The starting design is an antibody Fv, a heavy-chain (HC) and a light-chain (LC) variable domain, and it has no dependable pose on its target, a glutaredoxin from Myxococcota. Nothing here rests on a binding experiment: every structure and outcome is computed.

Target sequence: MKLALYKYDTCGYCARVLRTIRSMGLEDRIELRDVLRDPARREELFEARGRGTVPVLRIEDDAGAVRWMGESRDIVTWLETTFG

Starting design: VH: QVQLVQSGAEVKKPGASVKVSCKASGYTFTKYFMHWVRQAPGQGLEWMGTILPGDDYTNYAQKFQGRVSMTRDTSTSTVYMELSSLRYEDTAVYYCARAPQEEEGGGETPKLDILGYWGQGTLVTVSS VL: QSVLTQPASVSGSPGQSITISCTGTSSNIGRGNSVSWYQQHPGKAPKLMIYEVSKRPSGVSSRFSGSKSGNTASLTISGLQAEDEADYYCFSTDSNNIGVFGGGTKLTVL

Structure prediction before any mutation:
């Protein structure tokens, strides 16, 4: 399972997710994709979701199927349920 | 509610530098891009660059690379644009402009292509 | 290229509709929804009229509408009024967050 978080540094909702990632020790399991410093990541997000709203967790299973999860509280709940 | 108040008009000689300020109020200063746009007399609008005050991200038009510097002071909610090595063709009104506020309960969208709020403009005249 | 192409001027009579074009490239206008339009009266700062191709900010008349096809965006003003006489600029950003304005269009209401 491959995980990537779309974010930028001043995003307060992204900070909530990032705090959860740190508190659960998941830094090595979740790739960070900065939508400001890497414009290609902003474009990926827009193509997938029709908008550039962050945070978004990209979840790729072992079969290569991809799920795009928005909403910081939903992402935090998913992380806690999946790894907690 | 959102207000952008710029510093007053300036007269400079060729080769000098100018630093224009833009004081923001009525919103969370660190979360929104501040753009700088200029307009020479009788000419169109020209985008110079942008700054995101919260993380010191800047991006400048190629034409101004090496001559422009955009900075901020978060304690005063003020953005600065400094243009060096001034030429006669740098005579213009200089505007700061900010994107409109856009929030969702679970996320934020960075908006760089929307200039929703404008300062009053600062005339910079370059003459000998 | 760092300038979007607009007609230098357009004109119309009160009550008519007019359209102002803005042509760029696949790197700016032709990508996503990065298009905005600005109205500027003499001696005043520009005012945002349309953003994200077709959205209107609060307080902007529904007589103003936007669209795009391929690399060309359009601003349409219906029911022309004397106060619509102004300069109009399109704006877009590219994938590297570089902004560019169109050259501007002077609208005359006859």
């Amino acid at each position: 399972m491959k995980l990537a978080l779309y974010k930028y540094d001043t995003c307060g909702y992204c900070a909530r997710v990032l705090r959860t990632i740190r508190s659960m020790g998941l830094e090595d399991r979740i790739e960070l994709r900065d939508v400001l410093r890497d414009p290609a990541r902003r474009e990926e997000l827009f193509e997938a979701r029709g908008r550039g709203t962050v945070p978004v967790l990209r979840i790729e299973d072992d079969a290569g199927a991809v799920r795009w999860m928005g909403e910081s509280r939903d992402i935090v709940t998913w992380l806690e349920t999946t790894f907690g | 509610q959102v207000q952008l108040v710029q510093s007053g008009a300036e007269v400079k000689k060729p080769g000098a530098s100018v630093k224009v300020s833009c004081k923001a109020s009525g919103y969370t200063f660190t979360k929104y891009f501040m753009h700088w746009v200029r307009q020479a007399p009788g000419q169109g609008l020209e985008w110079m660059g942008t700054i995101l005050p919260g993380d010191d991200y800047t991006n400048y038009a190629q034409k101004f690379q090496g001559r422009v510097s955009m900075t901020r002071d978060t304690s005063t909610s003020t953005v600065y644009m400094e243009l060096s090595s001034l030429r006669y063709e740098d005579t213009a009104v200089y505007y700061c402009a900010r994107a409109p506020q856009e929030e969702e309960g679970g996320g934020e969208t960075p908006k760089l292509d929307i200039l929703g709020y404008w300062g009053q403009g600062t005339l910079v005249t370059v003459s000998s | 290229q760092s300038v979007l192409t607009q007609p230098a001027s357009v004109s119309g009579s009160p009550g008519q509709s007019i359209t102002i074009s803005c042509t760029g490239t696949s790197s700016n206008i032709g990508r996503g929804n990065s298009v905005s339009w600005y109205q500027q009266h003499p001696g005043k700062a520009p005012k945002l009229m349309i953003y994200e191709v077709s959205k209107r900010p609060s307080g902007v008349s529904s007589r103003f509408s936007g669209s795009k096809s391929g690399n060309t965006a359009s601003l349409t003003i219906s029911g022309l009024q004397a106060e619509d006489e102004a300069d109009y600029y399109c704006f877009s950003t590219d994938s590297n967050n570089i902004g560019v304005f169109g050259g501007g269009t002077k609208l005359t209401v006859l």

Numbering runs sequentially along each chain and follows no antibody convention. Binder residues are labelled HC or LC, and unlabelled residues belong to the target. Each step makes one swap in the current lead, the best design so far.

Step 1 is HC D55F, in CDR-H2, and it scores below the starting design. A small acid gives way to an aromatic ring, but neither version settles on the target, so no contact can account for the drop.

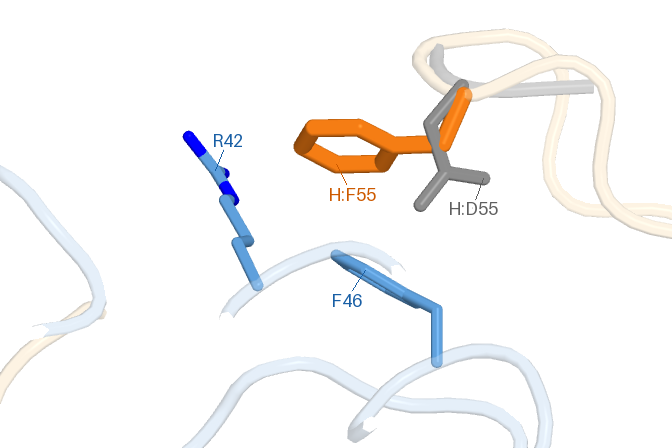
HC D55F near target Arg42 and Phe46, with the old binder laid onto the new pose; in the close-ups the old side chain is gray, the new one orange and the target's residues blue. These views use one predicted model apiece and draw its polar contacts as dashes; only those that persist from model to model count as bonds in the text.

Step 2, HC D55Q, leaves the score about level. The neutral amide removes the charge while remaining polar, and the placement of the antibody stays uncertain.

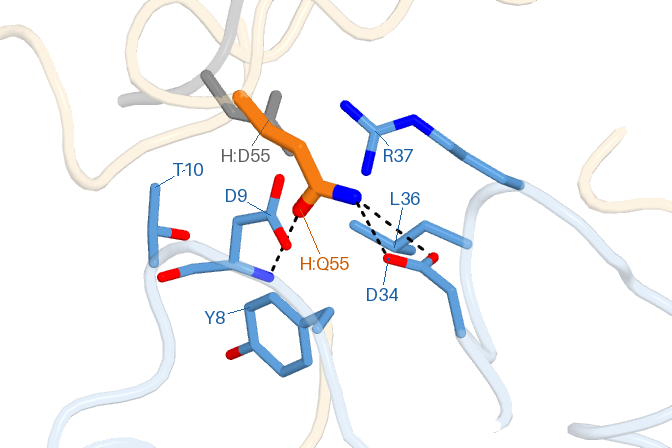
HC D55Q with target Tyr8, Asp9, Thr10, Asp34, Leu36 and Arg37.

In step 3, LC N97T in CDR-L3 is predicted to weaken binding. Threonine is polar like asparagine but branches close to the backbone. Without a reliable pose, the cause remains open.

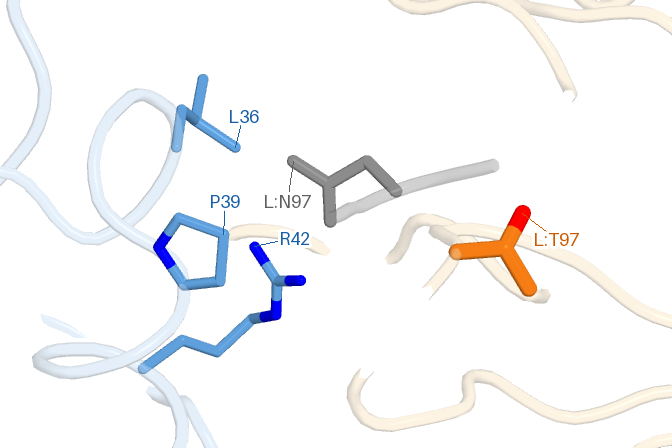
LC N97T with target Leu36, Pro39 and Arg42.

HC E104Y, step 4, makes no appreciable difference to the score. Replacing this CDR-H3 acid with an aromatic side chain still leaves the binding mode undefined.

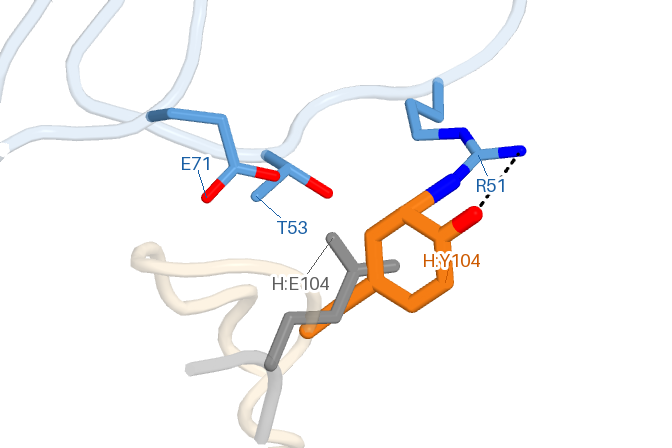
HC E104Y with target Arg51, Thr53 and Glu71.

Step 5 makes HC L112Y, further along CDR-H3, and the variant is inferior by the score. Tyrosine is bulkier and more polar than leucine, but there is no trustworthy interface in which to trace the effect.

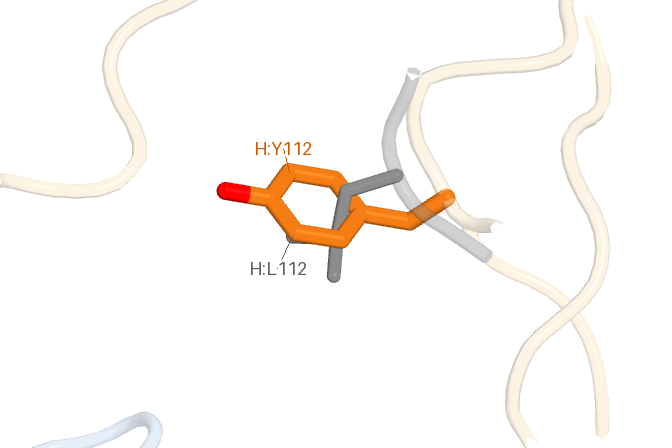
HC L112Y, with the old binder laid onto the new pose and no target residue near enough to draw.

With HC D55R in step 6, the design scores below the current lead. Reversing the charge yields no settled pose, so the result has no structural explanation. The starting design remains the lead.

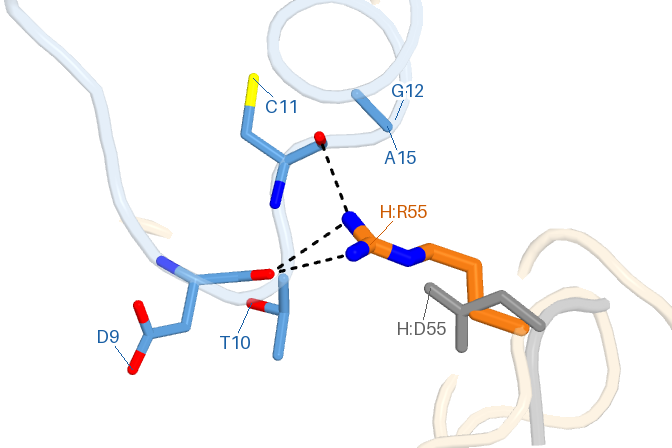
HC D55R near target Asp9, Thr10, Cys11, Gly12 and Ala15, with the old binder laid onto the new pose.

Step 7 is HC E108I, in CDR-H3, and the modelled interface improves. The antibody now takes a defined position. HC Ile108 rests against Cys11 and Tyr13, in the target's Cys-Gly-Tyr-Cys motif, while its backbone hydrogen-bonds to the backbone of Val54. Sulfur and an aromatic ring make good neighbours for a branched hydrocarbon, whereas glutamate would have to give up favourable hydration to lie there. The isoleucine probably anchors the loop, and this variant becomes the current lead.

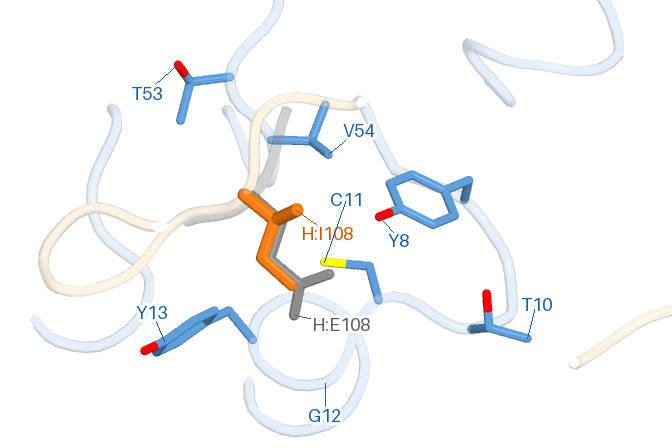
HC E108I with target Tyr8, Thr10, Cys11, Gly12, Tyr13, Thr53 and Val54.

In step 8, HC P110E scores far below the current lead. The CDR-H3 proline lies against Tyr8 and Leu36, and with glutamate in its place the pose becomes uncertain again. The likely cause is a charge forced onto a largely nonpolar patch.

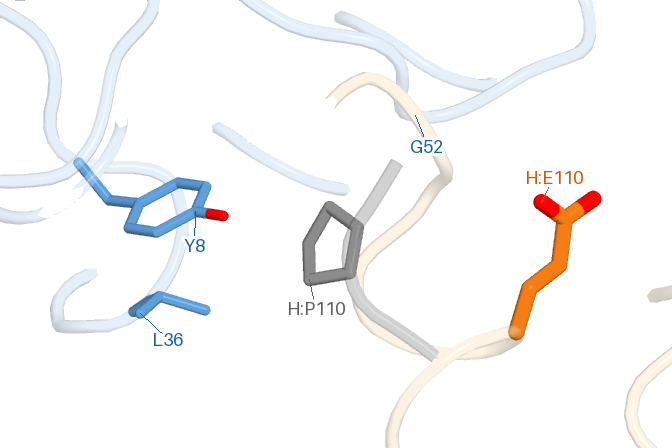
HC P110E near target Tyr8, Leu36 and Gly52, with the variant laid onto the earlier design's pose.

Step 9, HC E104W, is predicted to weaken binding. HC Glu104 forms a salt bridge with Arg51. Tryptophan instead leans on Arg51 and Thr53, and elsewhere HC Asp55 gains a backbone hydrogen bond to Arg37. These gains apparently do not repay the lost charge pair. Tyrosine at this position was tolerated in step 4, perhaps because the salt bridge counts only once the loop is docked.

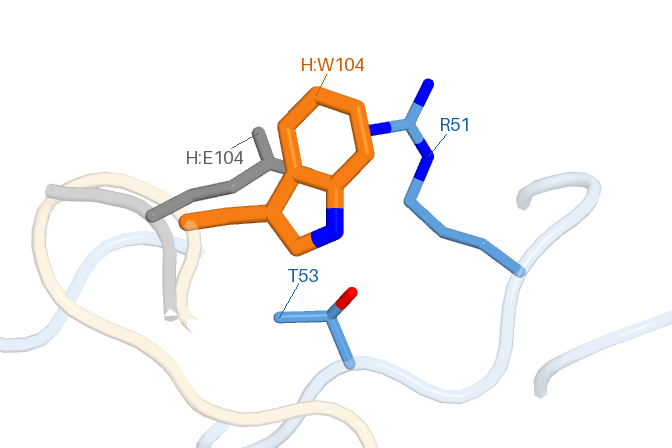
HC E104W with target Arg51 and Thr53.

Under HC G107D, step 10, the modelled interface deteriorates sharply. This CDR-H3 glycine only grazes Tyr13, Thr53, Val54 and Pro55, yet aspartate leaves the antibody without a dependable pose. Light contact from a glycine need not mean spare room: the loop may pass too close to the target to admit a side chain.

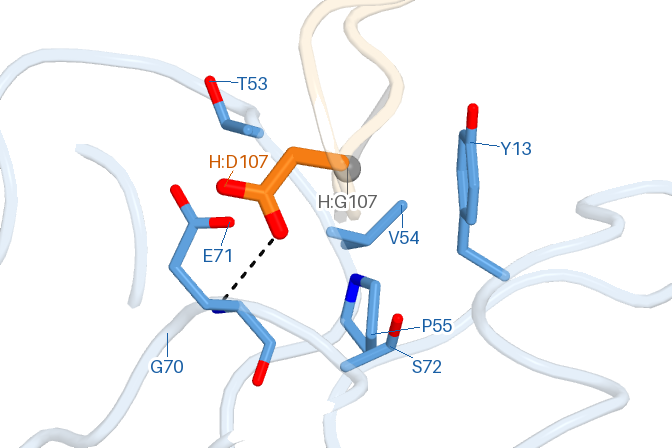
HC G107D with target Tyr13, Thr53, Val54, Pro55, Gly70, Glu71 and Ser72.

Step 11 makes HC P110L, which is superior by the score. Leucine keeps the proline's partners, Tyr8 and Leu36. In addition, HC Ile108 now reaches Tyr8, and LC Asn97 hydrogen-bonds to the backbone of Leu36. Taken with the glutamate result, this suggests that the site needs nonpolar surface more than proline's rigidity, and that leucine lets its neighbours sit closer. The swap joins HC E108I in the current lead.

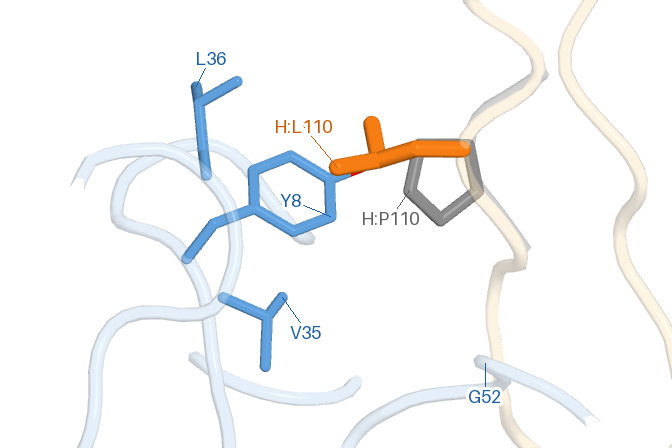
HC P110L with target Tyr8, Val35, Leu36 and Gly52.

HC D56E in step 12 scores about the same as the current lead. Either acid merely brushes Arg37 from CDR-H2, so the extra methylene finds no new partner. HC Leu110 loses its contact with Leu36, at no evident cost, and the swap is not kept.

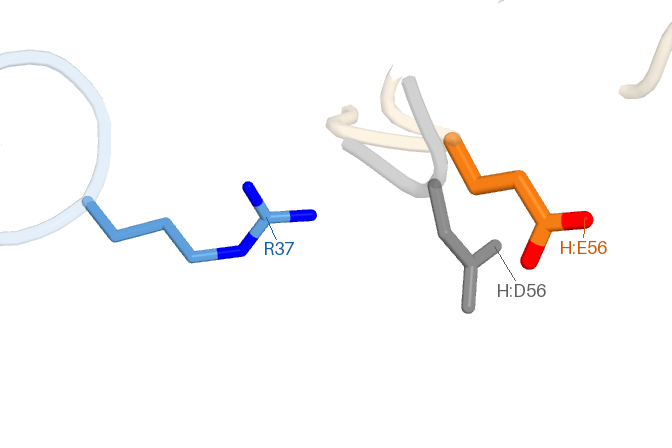
HC D56E with target Arg37.

In step 13, LC N97F is predicted to strengthen binding. The asparagine hydrogen-bonds to Arg42 and to the Leu36 backbone, and phenylalanine trades those bonds for packing against the same residues. CDR-H2 adjusts too: HC Leu52 meets Leu36, and HC Asp55 gives up a salt bridge with Arg37 while gaining hydrogen bonds to the side chain and backbone of Thr10.

An aromatic ring can cover both a leucine and the flat face or aliphatic stem of an arginine. The small threonine of step 3 offers no such surface, although it was tried before the pose settled. The gain may come from the ring, the CDR-H2 adjustment or both, and the swap is carried forward.

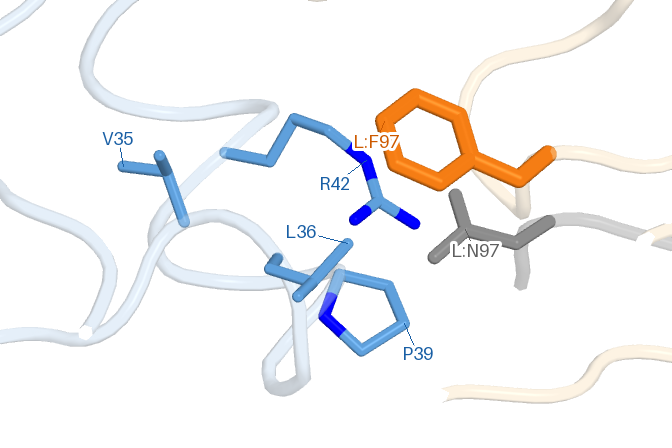
LC N97F with target Val35, Leu36, Pro39 and Arg42.

Step 14 is HC G107P, and it is far inferior by the score. Where glycine skims the surface, proline presses against Thr53 and Glu71. HC Leu110 picks up Val35, but HC Asp55 loses its hydrogen bonds and packing with Thr10. Since aspartate and proline are both costly here, the loop probably depends on glycine's small size or backbone freedom.

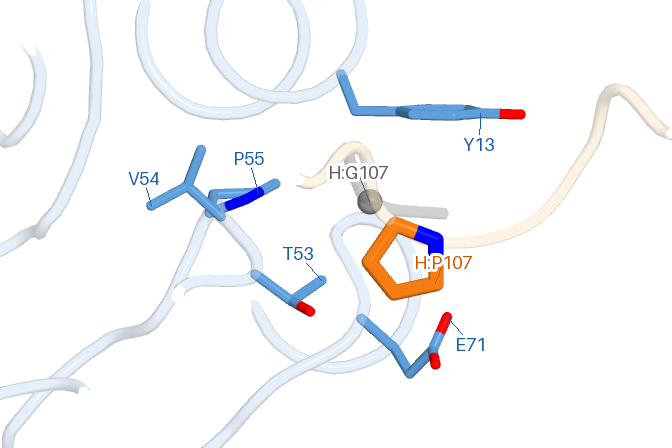
HC G107P with target Tyr13, Thr53, Val54, Pro55 and Glu71.

With HC D56Q in step 15, the score is essentially unchanged. Glutamine, like aspartate, makes only glancing contact with Arg37. The neighbouring HC Asp55 is no longer close to the like charge of Asp9, but this brings no clear benefit, and the current lead stands.

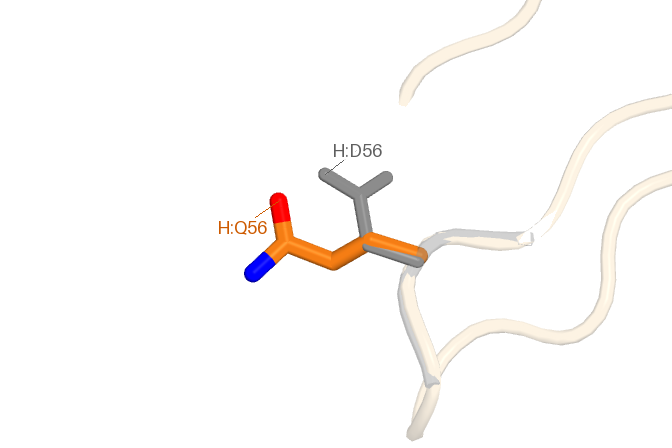
HC D56Q, with no target residue near enough to draw.

The best design overall is that of step 13, carrying HC E108I, HC P110L and LC N97F. It scores far above the starting design, and its interface is predicted with confidence.

Final design: VH: QVQLVQSGAEVKKPGASVKVSCKASGYTFTKYFMHWVRQAPGQGLEWMGTILPGDDYTNYAQKFQGRVSMTRDTSTSTVYMELSSLRYEDTAVYYCARAPQEEEGGGITLKLDILGYWGQGTLVTVSS VL: QSVLTQPASVSGSPGQSITISCTGTSSNIGRGNSVSWYQQHPGKAPKLMIYEVSKRPSGVSSRFSGSKSGNTASLTISGLQAEDEADYYCFSTDSNFIGVFGGGTKLTVL

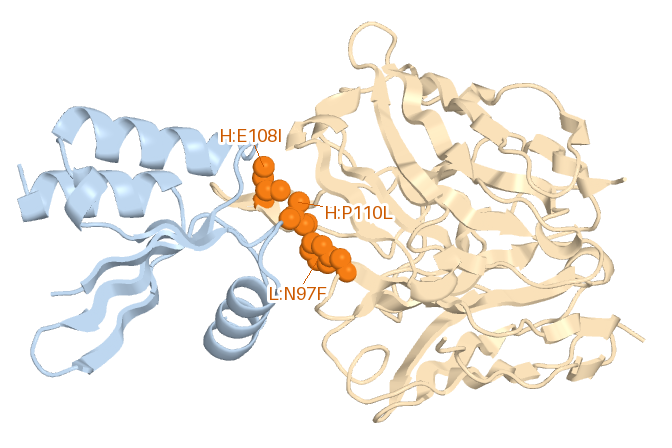
The whole final complex, with the target pale blue, the binder pale orange and the side chains that differ from the start shown as orange spheres.

On this target, the predictions favor nonpolar side chains on adjoining patches. A branched aliphatic residue at HC 108 covers Cys11 and Tyr13 while its backbone pairs with Val54. Leucine at HC 110 lies on Tyr8 and Leu36, and an aromatic ring at LC 97 spans Leu36 and Arg42. Leu36 is the hub, also meeting HC Phe33, HC Leu52 and HC Tyr57.

Polar contacts surround this core. The models favor an acid at HC 104 facing Arg51, and HC Asp55 hydrogen-bonds to Thr10. Other contacts are present but untested by any swap: HC Gln101 with Tyr8, HC Glu103 with Tyr13, the HC Gly106 backbone with Ser72, HC Thr109 with Thr53, LC Arg31 with Glu43 and Phe46, and the LC Ser95 backbone with Arg42. HC 56 is peripheral and accepts an acid or an amide alike.

The predictions argue against acids at HC 108 and HC 110, against trading the HC Glu104 salt bridge for bulk, and strongly against replacing HC Gly107, where the loop appears to need glycine to lie close along the target.